# Minibinder design against a bacterial CENP-V/GFA protein

The target is a bacterial CENP-V/GFA domain-containing protein, or possibly one domain of it.

Target sequence: MTDTTHQSARMLAGRCLCGAVHYAVTDAFRYAANCHCTDCRRTTGSAFKPFAGIEREQFAVTEGADQLRFYGDDNAHDARCGQCASFLYSVVRDGAYVHVALGSLADEPTIRPSEHIFVGSKAPWFTITDDLPQYWAHVADGPPINR

Starting binder sequence: QDKEEAERIIREGRRLLRKSRNTLPLSKKEYKRIKKRLNRLIKELKKNPSKAQLYKWKIHRLFM

Co-folded model of the target and the binder:
Amino acid sequence: MTDTTHQSARMLAGRCLCGAVHYAVTDAFRYAANCHCTDCRRTTGSAFKPFAGIEREQFAVTEGADQLRFYGDDNAHDARCGQCASFLYSVVRDGAYVHVALGSLADEPTIRPSEHIFVGSKAPWFTITDDLPQYWAHVADGPPINR
Amino acid sequence: QDKEEAERIIREGRRLLRKSRNTLPLSKKEYKRIKKRLNRLIKELKKNPSKAQLYKWKIHRLFM
């Protein structure tokens, strides 16, 4: 008998604080980063937004879609629970990708953030203590500033 | 003022497009799609300069 192990990605569950909105996403994120841009700081009220990106087809709201509140349009938006205001995900790259807010996951993903981006607008009251590459802005804008 | 801010946003969007070929893992098809969307957003921004911050946000979302 041939013992063939089929690789299948498990599904991760995520939800808002109050439980009105649930989503599912495949544990197959393409990338993950900590974004320090001023938009991310302002929308989260945090020093940075830790997120992971995946193709839109791998993400689905499973409960409470009618409870979602959006900033933006169909091709580019941030999504929150309309009841508790939890920040859940963003739609980016003209609707092709979802950036899941890592803190909204109920199951732990395999991926970890591999870099800090937009460190040029990092909060002065926060200190990065890991050894990850730090990019001033987009990765496109140059090499990491700490390498 | 709105018109000047819109022009600044347009220059930034075009800069991001030029650099994206080296830093995002985009196929030729994906690059063309993003370029077409950027051009549409630029046209809309020019018609609606008072909405400059919204278009700035949308343009940045193309390259996140």

Every structure here is a prediction, and every statement about binding is inferred from those predictions without any measurement.

## Helix 3, the tail and the target's Asp94 loop

The first candidate carries W57F, in the binder's third helix, and predicted affinity increases. Trp57 lies against the target's Asp39, Tyr71, Ala76, His77 and Asp78. Phe57 gives up Asp39 and Ala76, keeps the rest and reaches Gly72, while the binder's His60 gains a hydrogen bond to Asp39. The smaller ring probably lets the helix settle more comfortably. This design becomes the baseline.

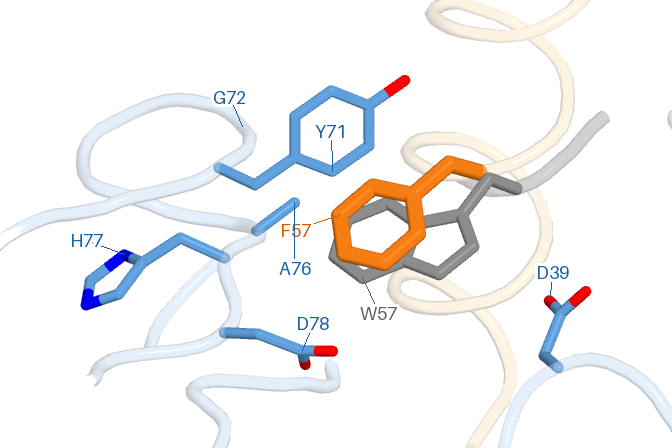
W57F beside target Tyr71, Gly72, His77 and Asp78, with the old side chain in gray, the new one in orange and target residues in blue. The close-ups each come from a single predicted structure, whose polar contacts are dashed; a bond that most other predictions lack is treated as absent in the text.

With R37Y + L62K, predicted affinity decreases sharply. In the baseline, the binder's Arg37 on helix 2 forms a salt bridge with the target's Asp94, and Leu62 on helix 3 rests against the same residue. The candidate has no reliable binding pose, so the effect of replacing either contact cannot be traced.

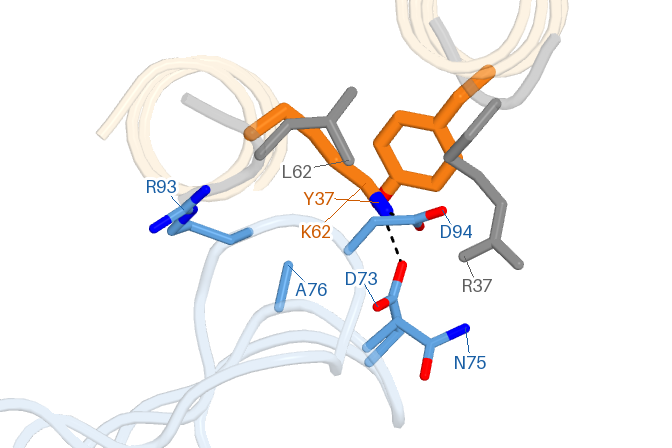
R37Y + L62K near target Asp73, Arg93 and Asp94.

F57W + K58Q is computed to be strongly unfavorable. It restores the bulkier ring and neutralizes the binder's Lys58, which touches target Gly72 and pairs with Asp73. The complex can no longer be placed with confidence. Since the starting design docks with Trp57, the glutamine probably contributes, at least beside tryptophan.

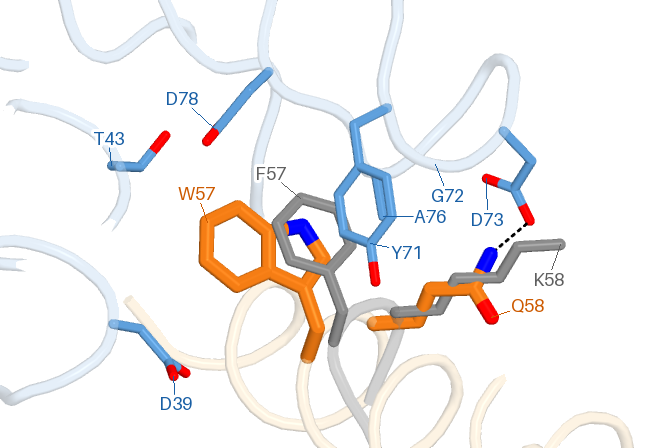
F57W + K58Q near target Tyr71, Gly72, Asp73 and Asp78.

At the binder's C-terminus, M64F lowers predicted affinity. Met64 lies against the target's Val92 and His99, and its backbone hydrogen-bonds to Arg93. Phe64 instead meets Phe118 and His138, with a backbone hydrogen bond to His99, and the bond between binder His60 and target Asp39 disappears. A flexible methionine seems to suit the space by Val92 better than a rigid ring.

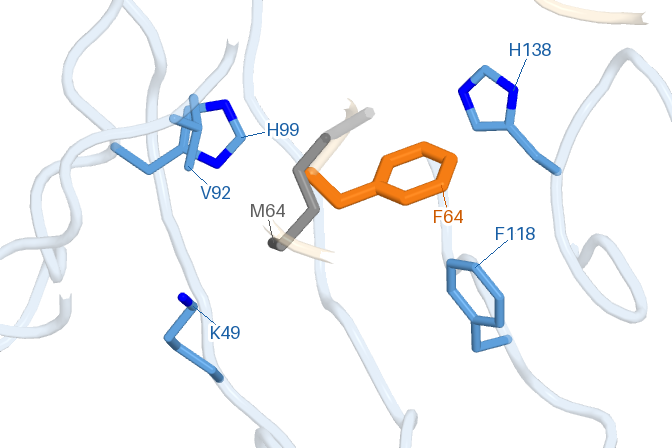
M64F among target Val92, His99, Phe118 and His138.

P25S + R37W + F57A brings a large decrease in predicted affinity, and no dependable pose emerges. The binder's Pro25, in a loop, only grazes target Arg93, but the other swaps remove the Arg37 salt bridge to Asp94 and the ring that lies on target Tyr71. Alanine cannot fill that space, which is a plausible cause, though the swaps are not separated.

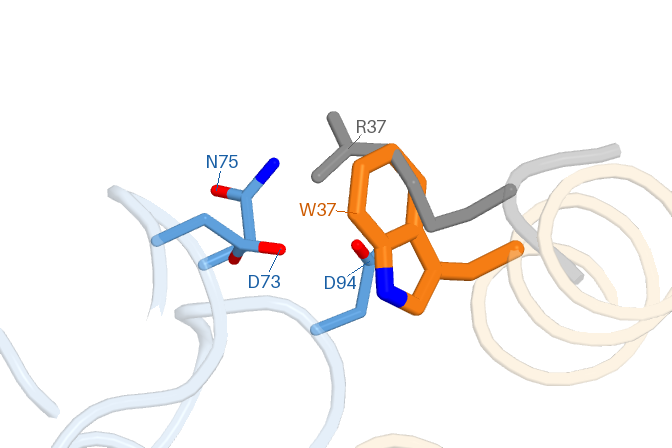
R37W near target Asp73, Asn75 and Asp94.

## Helix 1 and the contacts around target Asp94 and Tyr71

The pair T23P + F57Y is computed to be highly unfavorable. The new hydroxyl-bearing ring at binder position 57 hydrogen-bonds to the target's Asp78 and the backbone of Tyr71, but leaves Gly72. On helix 1, Thr23 touches target His138, whereas Pro23 meets Tyr31 and Arg93. The salt bridge to target Asp141 passes from binder Lys19 to Arg15, and His60 loses its bond to Asp39. This suggests a shifted helix 1, for which the new hydrogen bonds do not compensate.

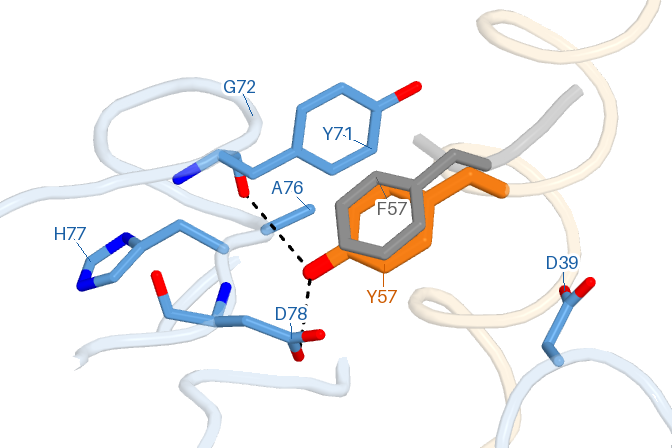
F57Y beside target Tyr71, Gly72, His77 and Asp78.

Predicted affinity also decreases steeply for K19F + R37H + L62F. The binder's Phe19 lies on target Ala140 and Asp141 but cannot form the lysine's salt bridge. His37 makes no lasting contact, while Phe62 touches target Asp94 as leucine does. The binder's Met64 also lets go of Val92 and Arg93. Removing positive charge from this acidic surface and loosening the tail may both matter.

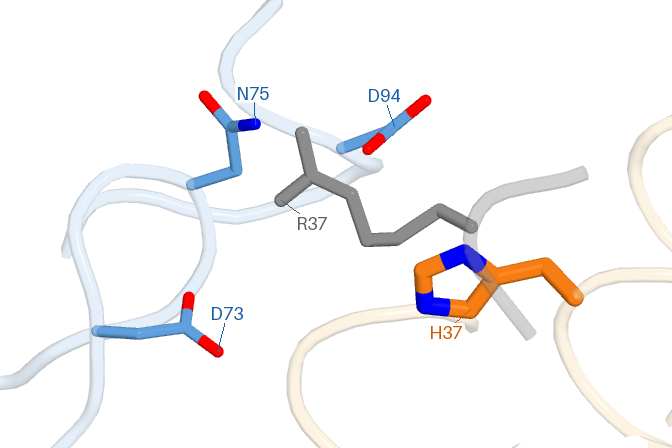
R37H near target Asp73, Asn75 and Asp94.

N22W + R33Y is computed to be unfavorable. Binder position 22 only brushes the target's Ala140, whether it holds asparagine or tryptophan. On helix 2, Tyr33 touches and hydrogen-bonds to target Asp94, replacing the salt bridge from Arg33. Trading a charge pair for a neutral bond is the likelier cost, although a largely unengaged tryptophan could add to it.

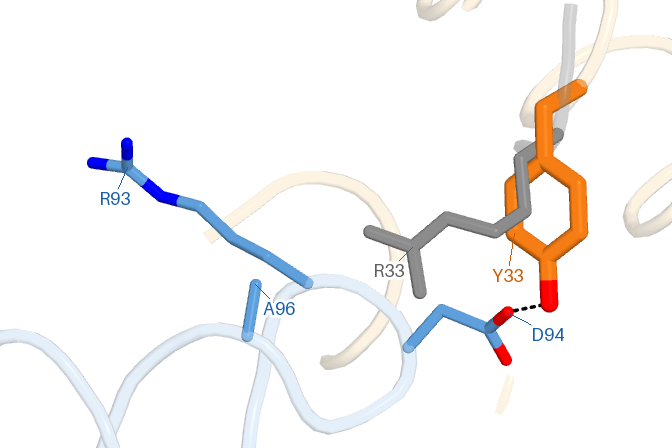
R33Y beside target Arg93, Asp94 and Ala96.

F57R alone produces a large decrease in predicted affinity, with no trustworthy pose. The target's Asp39 and Asp78 might seem to invite a positive charge here. However, the binder's Phe57 presents a flat, nonpolar face to Tyr71, Gly72 and His77, and arginine is probably a poor substitute for that fit, as well as costly to shield from water.

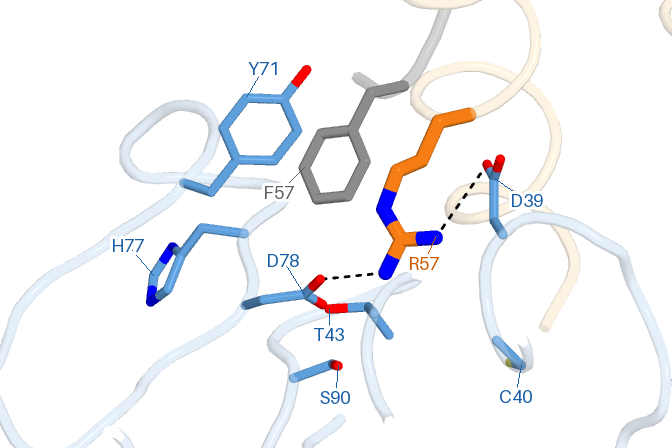
F57R among target Asp39, Tyr71, His77 and Asp78.

The candidate with T23N + R33Y + H60R is computed to be very unfavorable. It alters the binder residues that touch target His138, pair with Asp94 and hydrogen-bond to Asp39, respectively. With each helix changed and the pose left uncertain, no single swap can be blamed.

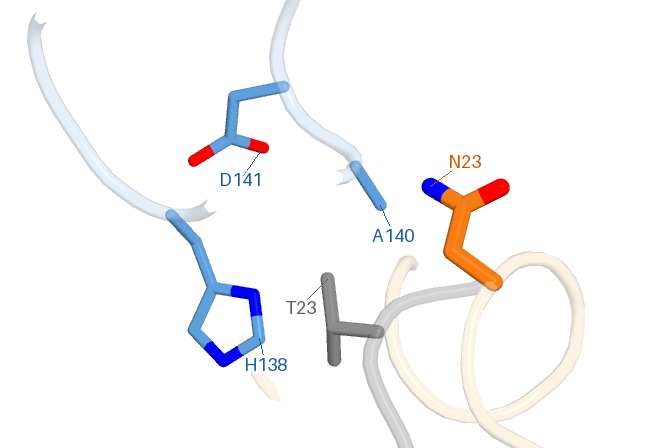
T23N near target His138, Ala140 and Asp141, with the candidate laid onto the baseline's pose.

For T23L + R37K + L62Y, predicted affinity decreases. The binder's Leu23 extends from target His138 to Val139 and Ala140, Lys37 preserves the salt bridge to Asp94, and Tyr62 adds Ala76. Yet binder Met64 loses Val92, and its backbone hydrogen bond moves from Arg93 to His99. As with M64F, a displaced tail accompanies the decline and may outweigh the added contacts. The baseline still carries only W57F.

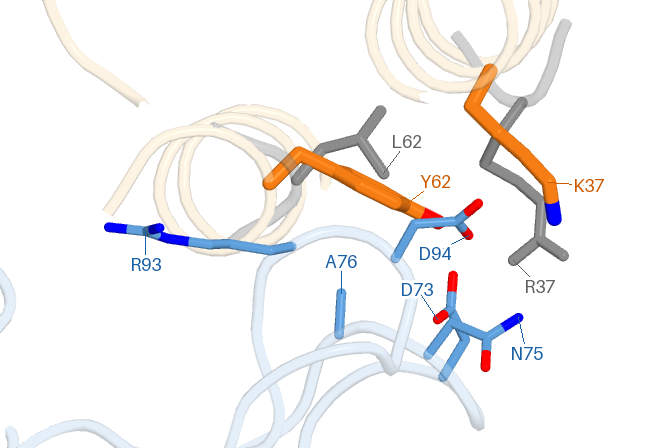
L62Y + R37K near target Asp73, Ala76 and Asp94.

## Helix 3 along the target's Tyr71 to Asp78 segment

L54Y is computed to be favorable. The binder's Leu54, about a turn before Phe57, touches only target Tyr71. Tyr54 keeps that contact, extends over Gly72 and hydrogen-bonds to its backbone. Glycine leaves the main chain accessible, which probably suits a flat ring with a polar tip. Binder Lys58 leaves Gly72, while Arg61 gains target Val92. The swap joins the baseline.

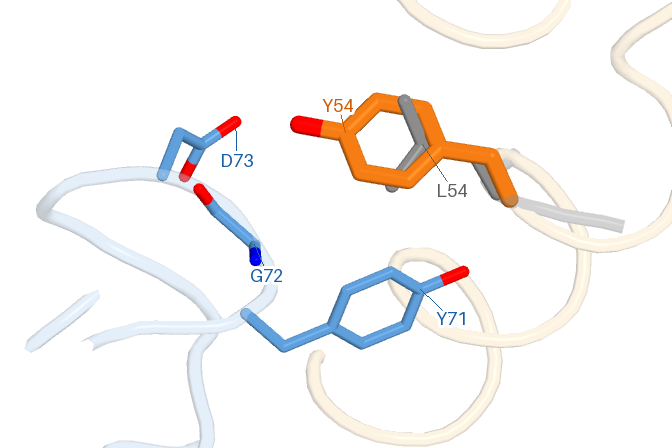
L54Y beside target Tyr71, Gly72 and Asp73.

With K58L + R61K, predicted affinity increases. The binder's Leu58 gives up the salt bridge to target Asp73 and lies against Gly72 and Ala76, small residues that a nonpolar side chain can cover. Lys61 loses the arginine's contact with target Val92 but retains Ala76, the salt bridge to Asp78 and the backbone hydrogen bond with Arg93. It also remains near the like charge of target Lys49. Better nonpolar coverage is a reasonable explanation, but the gain belongs to the pair, and both swaps are carried forward.

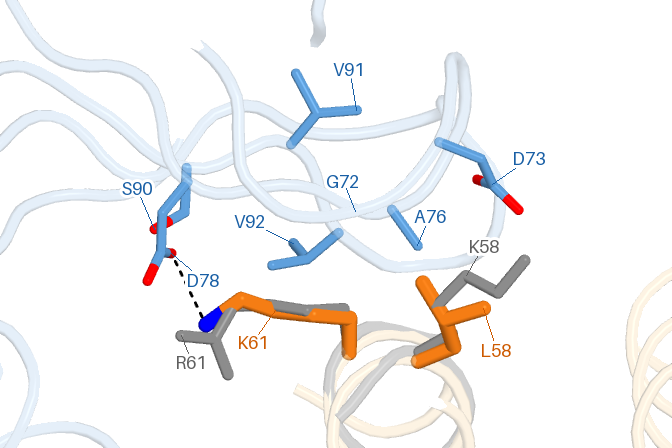
R61K + K58L near target Gly72, Ala76, Asp78 and Val92.

## Helices 1 and 2, from target Arg93 to Asp141

T23P + K29E + E30L leaves predicted affinity essentially unchanged. The binder's Pro23 loses the threonine's contacts with target His138 and Ala140, and position 29 stays clear of the target. Leu30 reaches target Ala96, which Glu30 does not, and binder Ile34 meets Arg93. On helix 1, Arg15 pairs with target Asp141 and Leu16 touches His138, while on helix 3 His60 loses its bond to Asp39. Gains and losses may cancel, and the baseline stays.

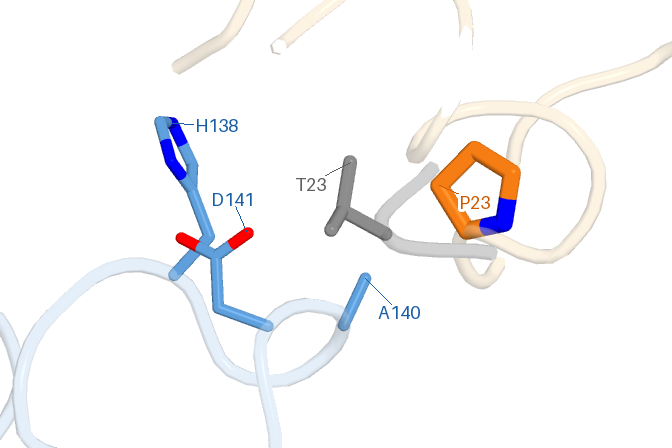
T23P near target His138, Ala140 and Asp141.

L16R + E30L + A52K is computed to be favorable. The binder's Leu30 again covers target Ala96, with Ile34 against Arg93. Arg16 only skims target Phe118 and His138, and position 52 makes no steady contact before or after. Binder Arg15 gains the salt bridge to Asp141, and His60 trades its hydrogen bond to Asp39 for contact with Phe118. Leu30 offers the most visible explanation, but it is never tested alone, and added positive charge may also help near the target's aspartates. All these swaps enter the baseline.

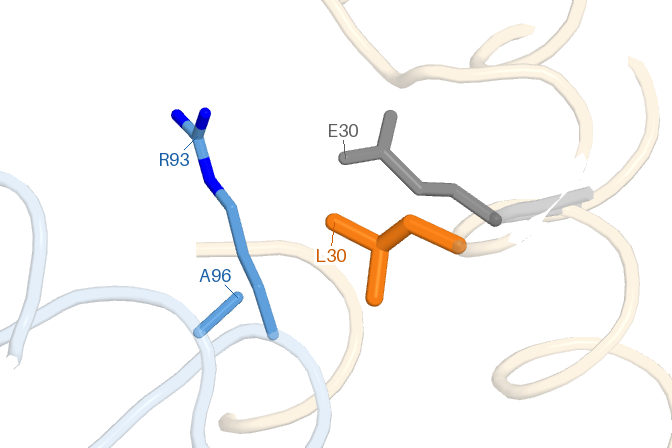
E30L beside target Arg93 and Ala96.

## Helices 2 and 3 at target Asp94 and Tyr71, and helix 1 at Ala140

Predicted affinity holds about level with I34V + R37A + F57Y, which is not adopted. The binder's shorter Val34 hardly reaches target Arg93. Ala37 still touches Asp94 but loses the arginine's salt bridges to it and to Asp73. Tyr57 again hydrogen-bonds to target Asp78 and the Tyr71 backbone, while leaving Gly72 and His77. These bonds may offset the losses. In this setting Arg37 is dispensable and Tyr57 is tolerated, so neither losing that charge nor adding that hydroxyl is enough to explain the earlier declines.

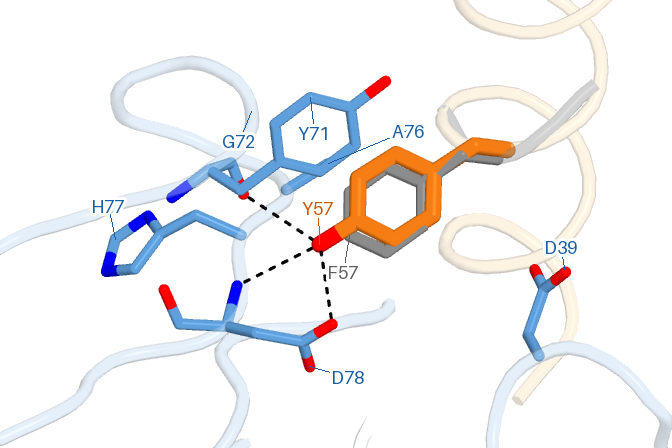
F57Y beside target Tyr71, Gly72, His77 and Asp78.

D2Y + T23A + S50K is computed to be roughly neutral and is set aside. Binder positions 2 and 50 have no steady contact with either side chain, and Ala23 touches target Ala140 as Thr23 does. The binder's Leu24 picks up target Arg93 without an evident benefit.

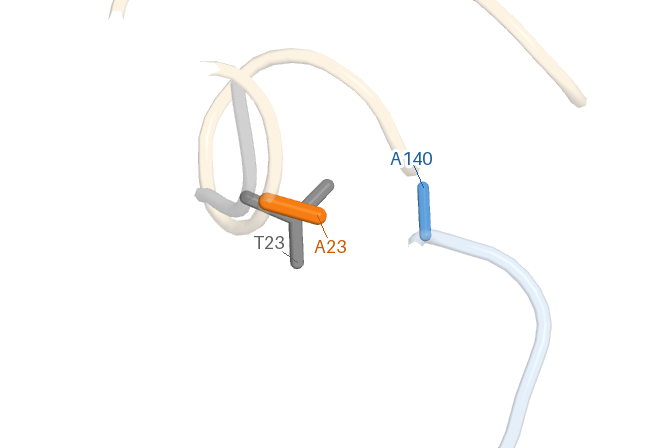
T23A beside target Ala140.

On its own, T23A makes no appreciable difference to predicted affinity. The contact with target Ala140 persists, which suggests that the threonine's hydroxyl and branching add little. The baseline keeps Thr23.

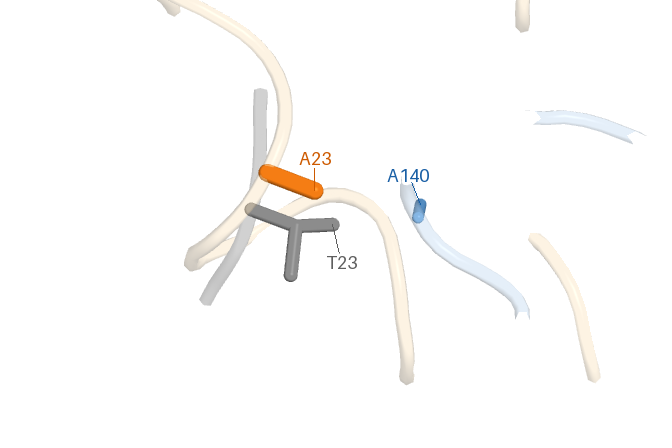
The single swap T23A next to target Ala140.

With Y54I, predicted affinity stays about the same. The binder's Ile54 keeps target Tyr71 but loses both the contact and the hydrogen bond with Gly72. The contacts do not explain why this costs so little after the gain from L54Y, though the binder's Leu58, which now covers Gly72, may make the tyrosine less important. The baseline retains Tyr54.

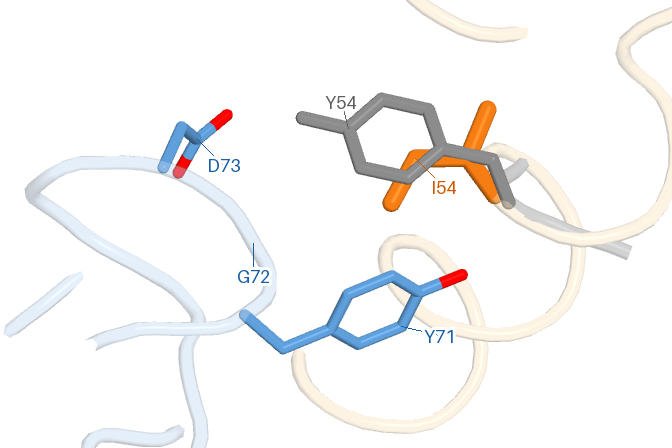
Y54I beside target Tyr71, Gly72 and Asp73.

## What the predictions favor on this target

The best design carries L16R + E30L + A52K + Y54 from the L54Y swap, together with W57F + K58L + R61K. Its predicted affinity is far above that of the starting design, and its interface is modelled with confidence.

Final binder sequence: QDKEEAERIIREGRRRLRKSRNTLPLSKKLYKRIKKRLNRLIKELKKNPSKKQYYKFLIHKLFM

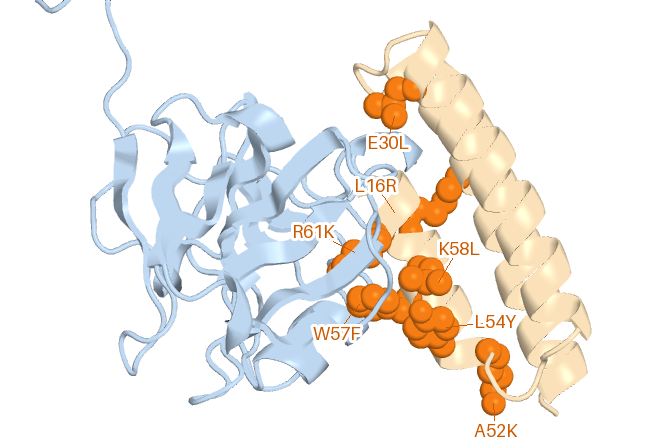
The final complex, with the target in pale blue, the binder in pale orange and the side chains that differ from the start as orange spheres.

The predictions favor an interface built around binder helix 3. Position 57 wants a ring against the target's Tyr71, Gly72, His77 and Asp78. Phenylalanine does better than tryptophan, and tyrosine is tolerated in one combination. Tyrosine or isoleucine at binder position 54 covers target Tyr71. Leu58 over target Gly72 and Ala76 is favored together with Lys61, which pairs with target Asp78. The binder's His60 rests on target Asp39 and Phe118, and its flexible Met64 fits against Val92, His99 and Phe118.

Helix 2 supplies positive charge to the target's Asp94 through Arg33 and Arg37, although Arg37 can be replaced in at least one setting. Nonpolar side chains complete this area, with binder Leu30 on target Ala96, Ile34 on Arg93 and Leu62 on Asp94. On helix 1, Arg15 pairs with target Asp141, and either threonine or alanine serves at position 23.

The clearest things to avoid in the binder are arginine at position 57 and phenylalanine at 64, each computed to be unfavorable alone. Aromatic residues at positions 33, 37 and 62 appear only in candidates with lower predicted affinity, though always alongside other swaps. The predictions also argue against adding contacts at the price of pulling the binder's tail away from the target's Val92 and Arg93.